Side-chain swaps in a minibinder against mycothiol acetyltransferase

The target is the N-acetyltransferase domain of mycothiol acetyltransferase from Saccharopolyspora erythraea.

Target sequence: VTIRAFRTGVDEPAVVRVNHRAFSWHPEQGAMTEDDLRLKEREDWFDPAGFLLAVDSHDTLLGFHWTKIHPDGTGEVYVVGVDPDTQGNGLGRSLTVAGLRHLRAKGCAQVMLYVEADNTAAIKVYQRLEFARWDTDVQFGR

Starting minibinder: MARPRPPFEKAYLLFRLDGVDYVYVRTDDPAGATDELRDLGIPGVDPSEYRPVDPANNTDVLRAVLR

Co-folded model of the target and the binder:
């Protein structure tokens, strides 16, 4: 497994496919299209060097970690997705660490992320990486 | 897995999805979120019309220092 940067104009279909597979349970994230992704590529914060792809020897995408740096300099673990067929191999943790190293190298003093409050497995992983819960976004509907 | 949420500037975010109106309230005390919704005085929002959704739909905001 090799970690390389996202190639604008090349990797969008693979990222969209893995994203759909990894987030099939999630109606918003799992529904991201290539057009949605290309719109995000136009945002001022978009940086392909901070969009890390884990690939096998055939350049098949196995997972990704898309980072973001906010205007105030705070880094974000923006999206981490791992193809279900490779889950359980520690790739999600490896990608997370690689993205954190990227954000540190870019000068971010702190990093944040969003995670479903009931995803206790993911929260435990992040807590072992020294993340702590600062807030919860509580959903209300009518 | 980490996934994006729209950033919001204050303690709340309004949005509509699939014909349903939602309010998110960002709080360090989820148990008090209903009282916070009432107290925020959000323009155009009648807190009595809103109910907490399944806690599985809540989102934690985690932070770490990079040393």
């Amino acid at each position: 497994v090799t970690i390389r940067a996202f190639r604008t104009g090349v990797d969008e279909p693979a990222v969209v496919r893995v994203n759909h597979r990894a987030f099939s349970w999630h109606p918003e994230q799992g529904a991201m299209t290539e057009d949605d992704l290309r719109l995000k590529e136009r945002e001022d914060w978009f940086d392909p060097a901070g969009f890390l792809l884990a690939v096998d020897s055939h350049d098949t995408l196995l997972g990704f970690h898309w980072t973001k740096i906010h205007p105030d300099g705070t880094g974000e673990v923006y999206v981490v997705g791992v193809d279900p067929d490779t889950q359980g191999n520690g790739l999600g943790r490896s990608l997370t660490v690689a993205g954190l190293r990227h954000l540190r190298a870019k000068g971010c003093a702190q990093v944040m992320l969003y995670v479903e409050a009931d995803n206790t497995a993911a929260i435990k992983v992040y807590q072992r990486l020294e993340f702590a819960r600062w807030d919860t976004d509580v959903q209300f509907g009518r | 897995m980490a996934r994006p949420r729209p950033p919001f500037e204050k303690a709340y975010l309004l949005f509509r999805l699939d014909g349903v109106d939602y309010v998110y309230v960002r709080t360090d005390d989820p148990a008090g979120a209903t009282d916070e919704l009432r107290d925020l005085g959000i323009p155009g929002v009648d807190p009595s019309e809103y109910r907490p959704v399944d806690p599985a739909n809540n989102t934690d905001v985690l932070r770490a220092v990079l040393r």

All structures here are computed rather than measured, as is every judgment that a swap strengthens, weakens or preserves binding.

With F8W/D60S/L66I, predicted binding comes out far weaker than for the parent sequence, the best design so far. In the binder's tail, Trp8 trades the target's Asp137 for His70, Asp72, Thr74 and Met112. On the binder's third strand, Ser60 keeps its backbone bond but no longer reaches the target's Ala117, Arg133 or Thr136, and further along Ile66 loses the target's Leu100. The lost packing may outweigh the gains, though no swap can be singled out.

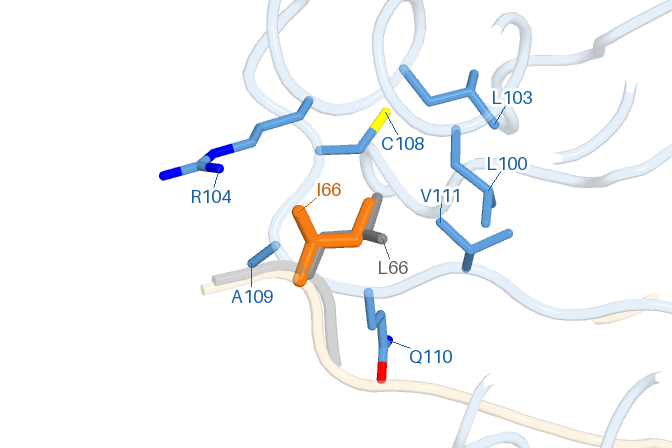
L66I near the target's Leu100, Leu103 and Val111, with the old side chain gray, the new one orange and target residues blue. Throughout, dashed lines are the polar contacts of just the one model drawn; only those that persist from model to model count as bonds in the text.

The computed verdict on Y24R/P52I/L62Y is that binding holds steady. Arg24, on the binder's second strand, still hydrogen-bonds to the target's Gln139, and Ile52 touches the target's Val138 as well as Phe140. Binder Tyr62 fills much the same hydrophobic site as leucine, exchanging the target's Tyr126 for Ile123. The site appears to have room for a ring, but the parent sequence stays.

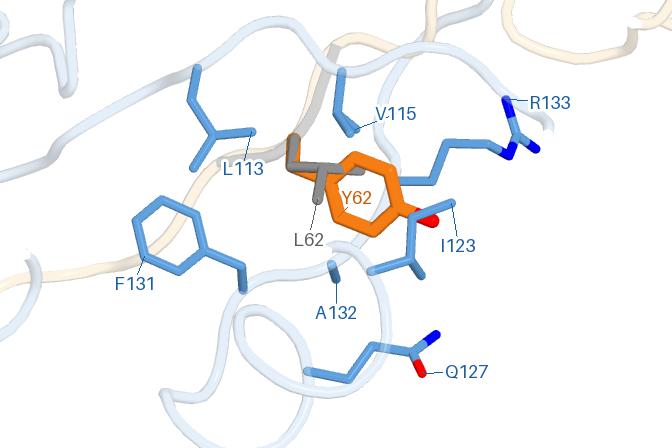
L62Y among the target's Leu113, Val115, Ile123 and Phe131.

Applied to this binder, V20Y/L62I/A64L is predicted to be detrimental. Binder position 20 still only grazes the target's Arg142, and Ile62 keeps leucine's partners. Binder Leu64 newly reaches the target's Leu100 and Glu130, while nearby Leu66 loses the target's Leu103 and Gln110. The larger residue at 64 may crowd its neighbour, although this mutant cannot establish that.

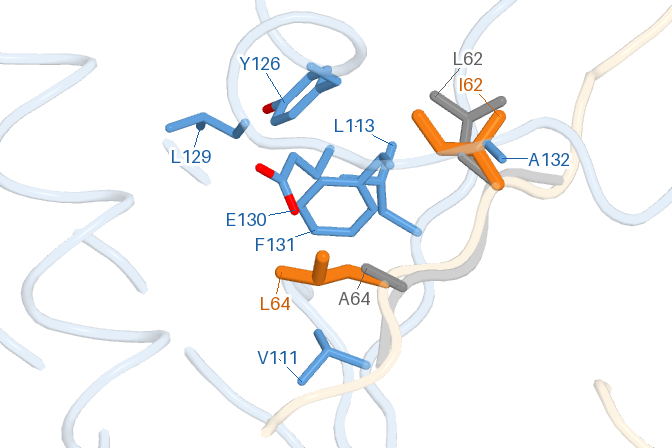
L62I and A64L beside the target's Leu113, Tyr126, Glu130 and Phe131.

Modelled binding strength for the P6K mutant seems level with the parent sequence. Neither proline nor lysine at this tail position makes a lasting contact with the target in this comparison, and the swap is not kept.

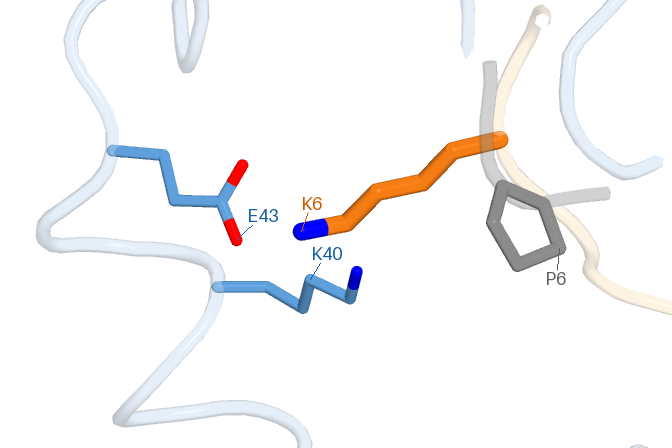
P6K with the target's Lys40 and Glu43.

With R26L/T27I/A56H, computed binding comes out much weaker, and the mutant cannot be reliably placed on the target. In the parent sequence, Arg26 forms a salt bridge with the target's Asp137 and lies against Asp135, Thr27 pairs through its backbone with the target's Thr136, and Ala56 touches the target's Asp118. Leucine cannot complement those acidic groups, a plausible cause, but the other swaps may contribute.

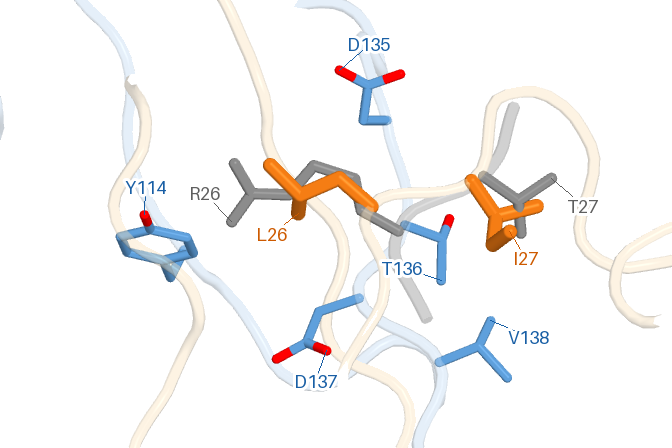
R26L and T27I with the target's Asp135, Thr136 and Asp137.

The predicted verdict on R26Y/L37D/V61M is sharply worsened binding, again with no dependable pose. The binder's Arg26 salt bridge is removed, and its first helix receives a charge where Leu37 rested on the target's Phe140. Methionine also replaces the strand-favouring Val61, which lay against the target's Tyr114 and Asp135. Any of these could be costly.

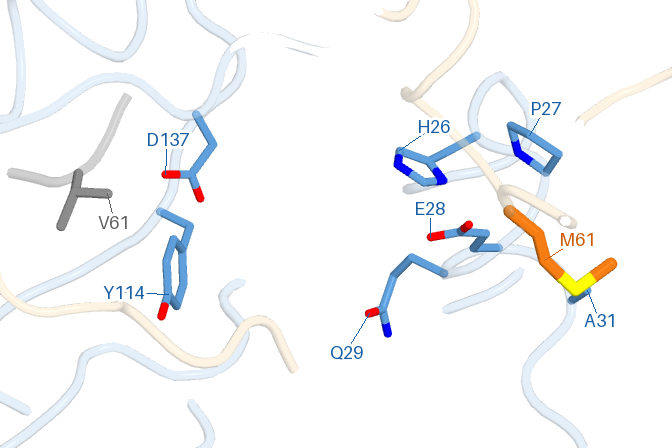
V61M, laid onto the parent's pose, with the target's His26, Tyr114 and Asp137.

R51M is predicted to be neutral for binding. This binder loop residue holds the target's Gly141 through a backbone hydrogen bond, which methionine makes equally well. The positive charge appears dispensable, and the parent sequence is retained.

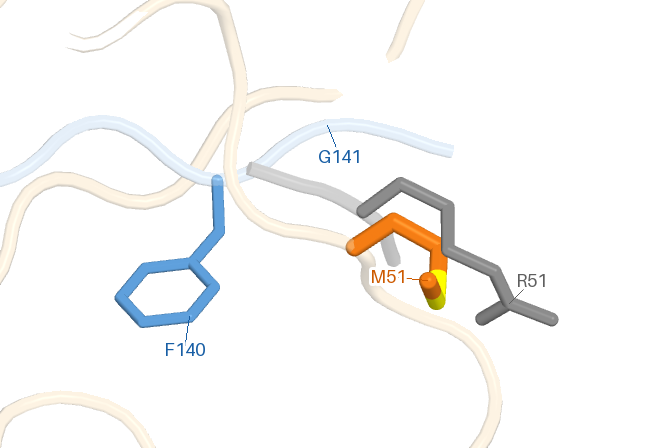
R51M beside the target's Phe140 and Gly141.

Computed binding for the M1L/R3T mutant seems on a par with the parent sequence. The binder's Leu1 stays by the target's Val80, leaving Phe23 and gaining Gly92. Binder Thr3 gives up arginine's hydrogen bond to the target's His26 and salt bridge to Glu116, and settles against Phe23 and Gln29. The tail appears able to rearrange at little cost, and neither swap is kept.

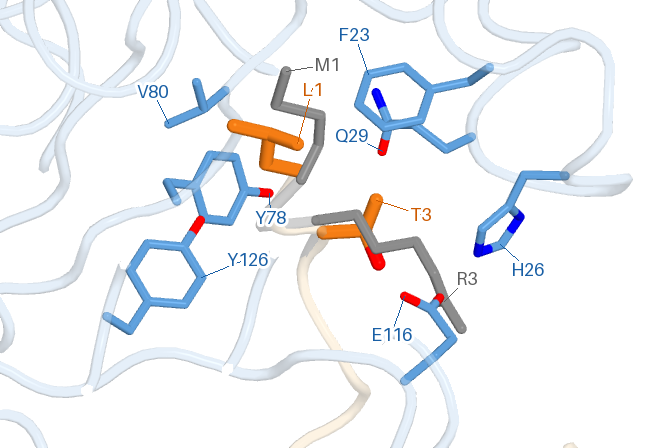
M1L and R3T with the target's Phe23, His26, Gln29, Val80 and Glu116.

With R63D alone, predicted binding falls far below that of the parent sequence, and no credible pose emerges. The binder's Arg63 lays its long side chain across the target's Met112 and Trp134 while its backbone pairs with Ala132. Aspartate is short, negatively charged and poorly suited to strands, so it probably covers that surface badly and may unsettle the pairing.

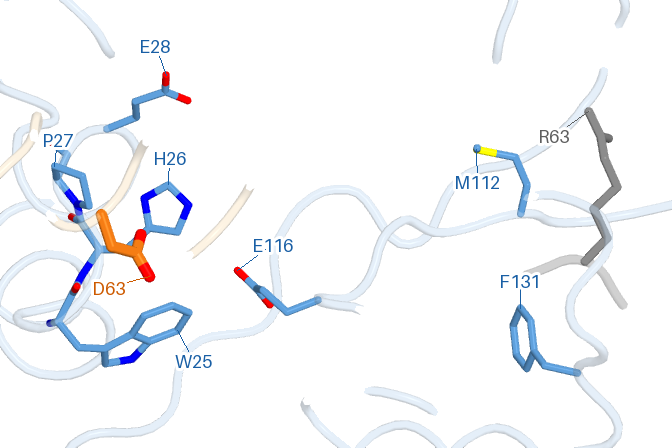
R63D, laid onto the parent's pose, with the target's Met112, Glu116 and Phe131.

The modelled verdict on D60Q is steady binding. Binder Gln60 keeps the backbone bond to the target's Val115 and the packing against Ala117 and Arg133, but drops the hydrogen bond to Thr136. Neither that bond nor the negative charge looks essential. Asp60 stays.

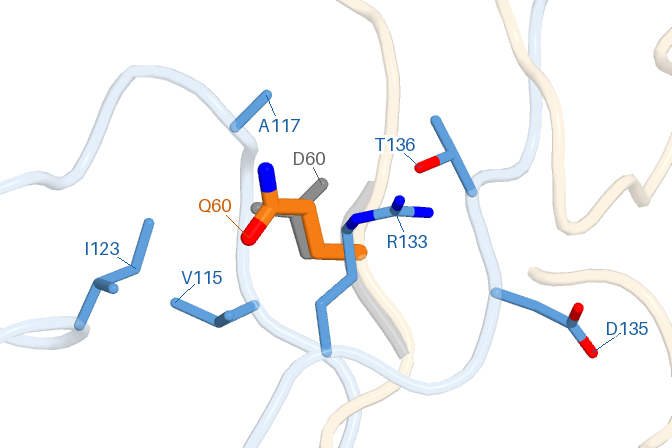
D60Q among the target's Val115, Ala117, Arg133 and Thr136.

Applied to this binder, D28S/P52L/R63Y is predicted to be beneficial, and the mutant becomes the parent sequence. Binder Ser28 gains a hydrogen bond involving backbone with the target's Asp135, which aspartate only brushed and may have repelled. Binder Leu52 remains on the target's Phe140. Binder Tyr63 covers the target's Met112 and Trp134 and adds Gln110, consistent with a site that favours broad packing over a short acid. The credit belongs to the three swaps together.

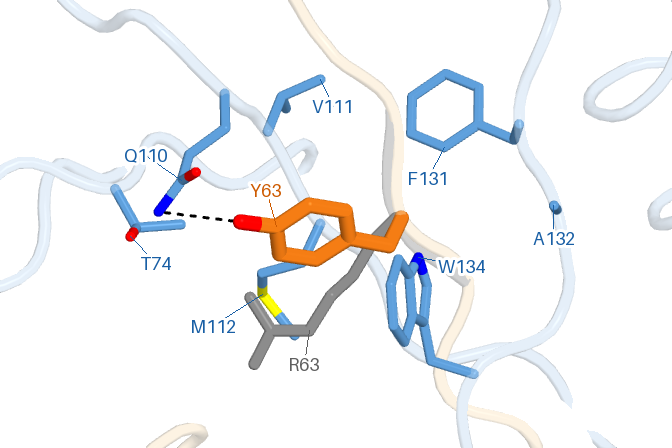
R63Y against the target's Gln110, Met112 and Trp134.

Predicted binding for the V20D/R51Q mutant is much lower than for the new parent sequence, with no trustworthy pose. Binder Val20 only skims the target's Arg142, and Arg51 binds through its backbone, so the contacts do not explain the loss. Aspartate might destabilize the binder's second strand next to Asp21, but that is conjecture.

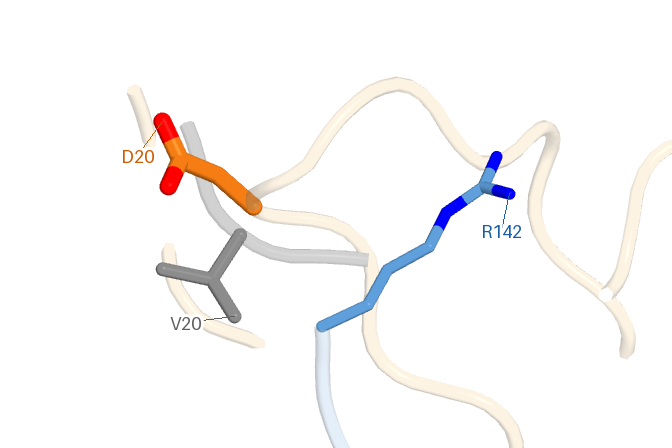
V20D, laid onto the parent's pose, near the target's Arg142.

With N58K/D60Y/R67F, modelled binding comes out far weaker. Binder Lys58 makes a salt bridge with the target's Asp118 but loses asparagine's backbone bond to Ala117 and its packing on Thr136 and Val138. Binder Tyr60 now pairs with the target's Asp137 instead of Val115, and Phe67 enters the pocket around the target's Leu100, Leu103 and Val111. These partners belonged to binder positions 59 and 66, suggesting that the strand has slipped by one residue. The new contacts seem poor compensation for the lost register.

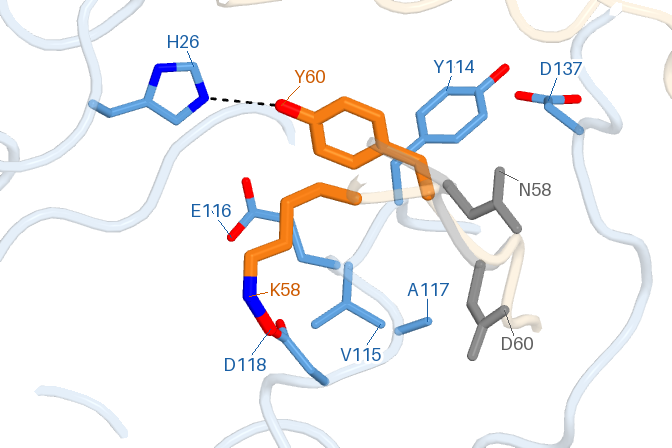
N58K and D60Y with the target's Tyr114, Glu116, Asp118 and Asp137.

The computed verdict on R51E is worsened binding. The binder's backbone bond to the target's Gly141 survives, so the contacts offer no explanation. Since methionine was tolerated, the cost may come from adding a negative charge close to the binder's Glu49, or facing a target that is acidic overall.

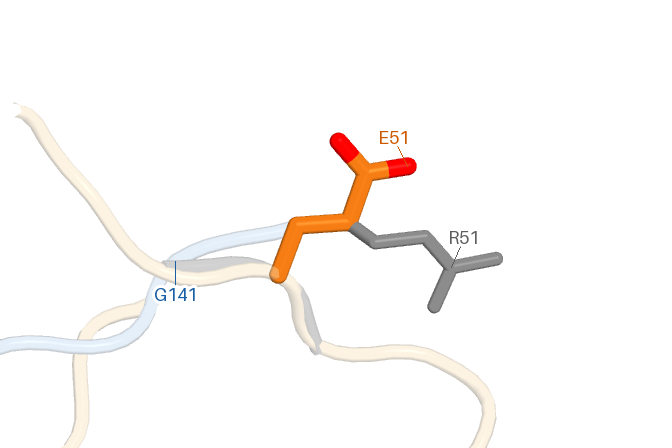
R51E near the target's Gly141, with the old binder laid onto the new pose.

A2K/L52F is predicted to be severely detrimental, leaving the pose unresolved. In the parent sequence, Ala2 touches the target's Glu28 and Leu52 rests on its Phe140. Proline, isoleucine and leucine have all been accommodated at binder position 52, so phenylalanine may be too bulky, though the lysine cannot be excluded.

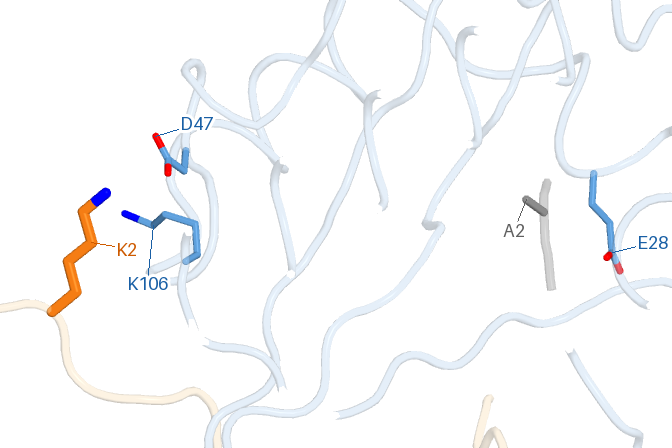
A2K, laid onto the parent's pose, with the target's Glu28, Asp47 and Lys106.

Predicted binding for the T59I mutant is higher than for the parent sequence, and the swap is carried forward. Binder Ile59 preserves the backbone pairing with the target's Asp137 and the packing on Tyr114, and now also reaches Glu116. Isoleucine retains threonine's strand-friendly branching while replacing the hydroxyl with a larger nonpolar group, which probably sits better against the tyrosine ring.

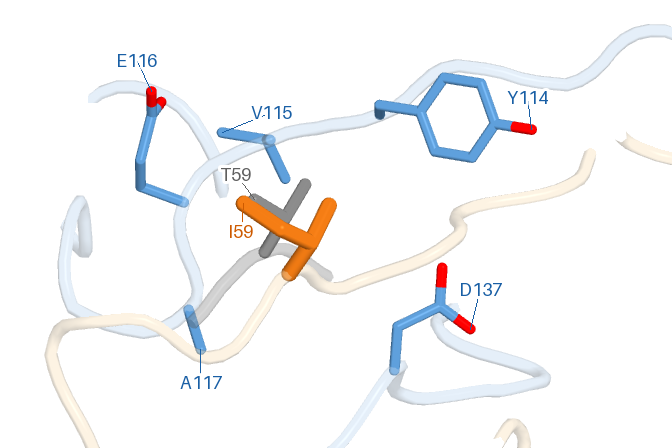
T59I beside the target's Tyr114, Glu116 and Asp137.

With R3F/L17E, computed binding comes out weaker than for the parent sequence. Binder Phe3 loses arginine's backbone hydrogen bond with the target's Glu28 and finds no stable partner, and other tail contacts loosen. Position 17, on the binder's first strand, stays clear of the target, so any harm from glutamate is presumably indirect, perhaps through the fold.

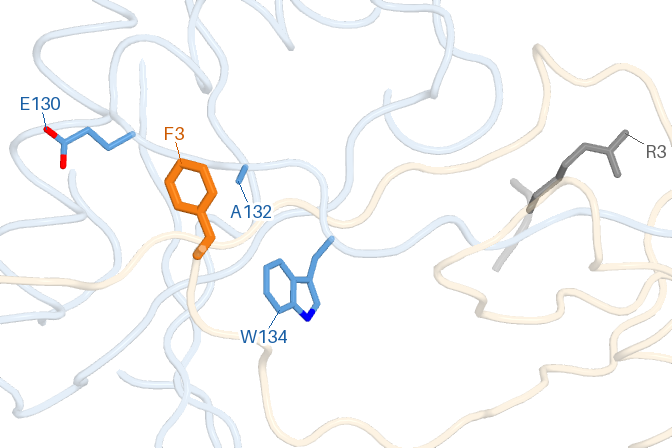
R3F with the target's Glu130, Ala132 and Trp134, the old binder laid onto the new pose.

The predicted verdict on R3F/E36T is improved binding, and both swaps are kept. Here binder Phe3 lies against the target's Gln139, Tyr24 regains its hydrogen bond to that residue, and Phe8 gains a backbone hydrogen bond with the target's Tyr114. Binder Ile59 lets go of the target's Glu116. Thr36, in the binder's first helix, has no lasting target contact. Because R3F appears in both a losing and a winning mutant, the accompanying swap seems to matter, and phenylalanine cannot take the credit alone.

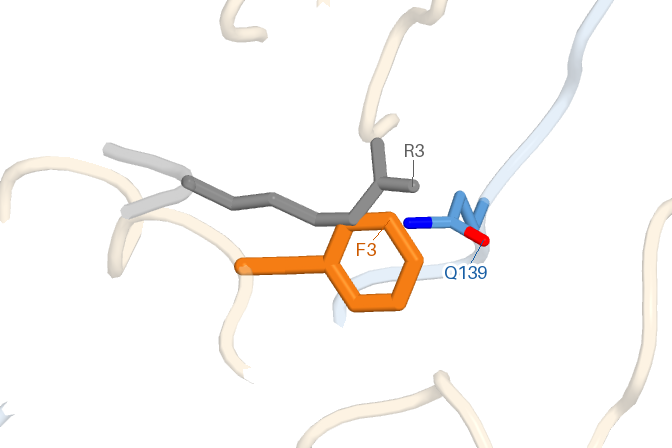
R3F against the target's Gln139.

The best design overall carries R3F/D28S/E36T/P52L/T59I/R63Y. It is predicted to bind far better than the starting minibinder, with a confidently modelled interface.

Final sequence: MAFPRPPFEKAYLLFRLDGVDYVYVRTSDPAGATDTLRDLGIPGVDPSEYRLVDPANNIDVLYAVLR

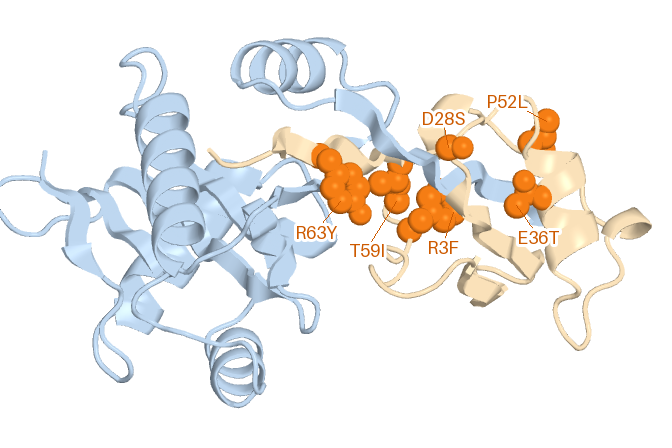
The final complex, with the target pale blue, the binder pale orange and the side chains that differ from the start as orange spheres.

The predictions favour a binder that pairs backbone to backbone with the target's strands, using binder residues 21 to 27 along target residues 136 to 142, and binder residues 58 to 66 along target residues 109 to 117 and 132 to 137. On the binder's third strand, they favour isoleucine at 59 against the target's Tyr114, a hydrophobic residue at 62, and a long or aromatic side chain at 63 over the target's Met112 and Trp134. Binder Ala64 and Leu66 are best left as they are, with the leucine in the pocket by the target's Leu100 and Leu103.

The target's Phe140 is best kept covered by the binder's Val23, Val25, Leu37, Tyr50 and a mid-sized nonpolar residue at 52. The favoured models also retain salt bridges from binder Arg26 to the target's Asp137, and from binder Asp21 and Glu49 to its Arg142, with an uncharged serine at binder position 28. The start of the tail is more adaptable. The predictions argue most directly against acidic residues at binder positions 51 and 63. On the evidence of combined swaps only, they also discourage acids at 17, 20 and 37, replacing Arg26, and bulky residues that could shift the third strand out of register.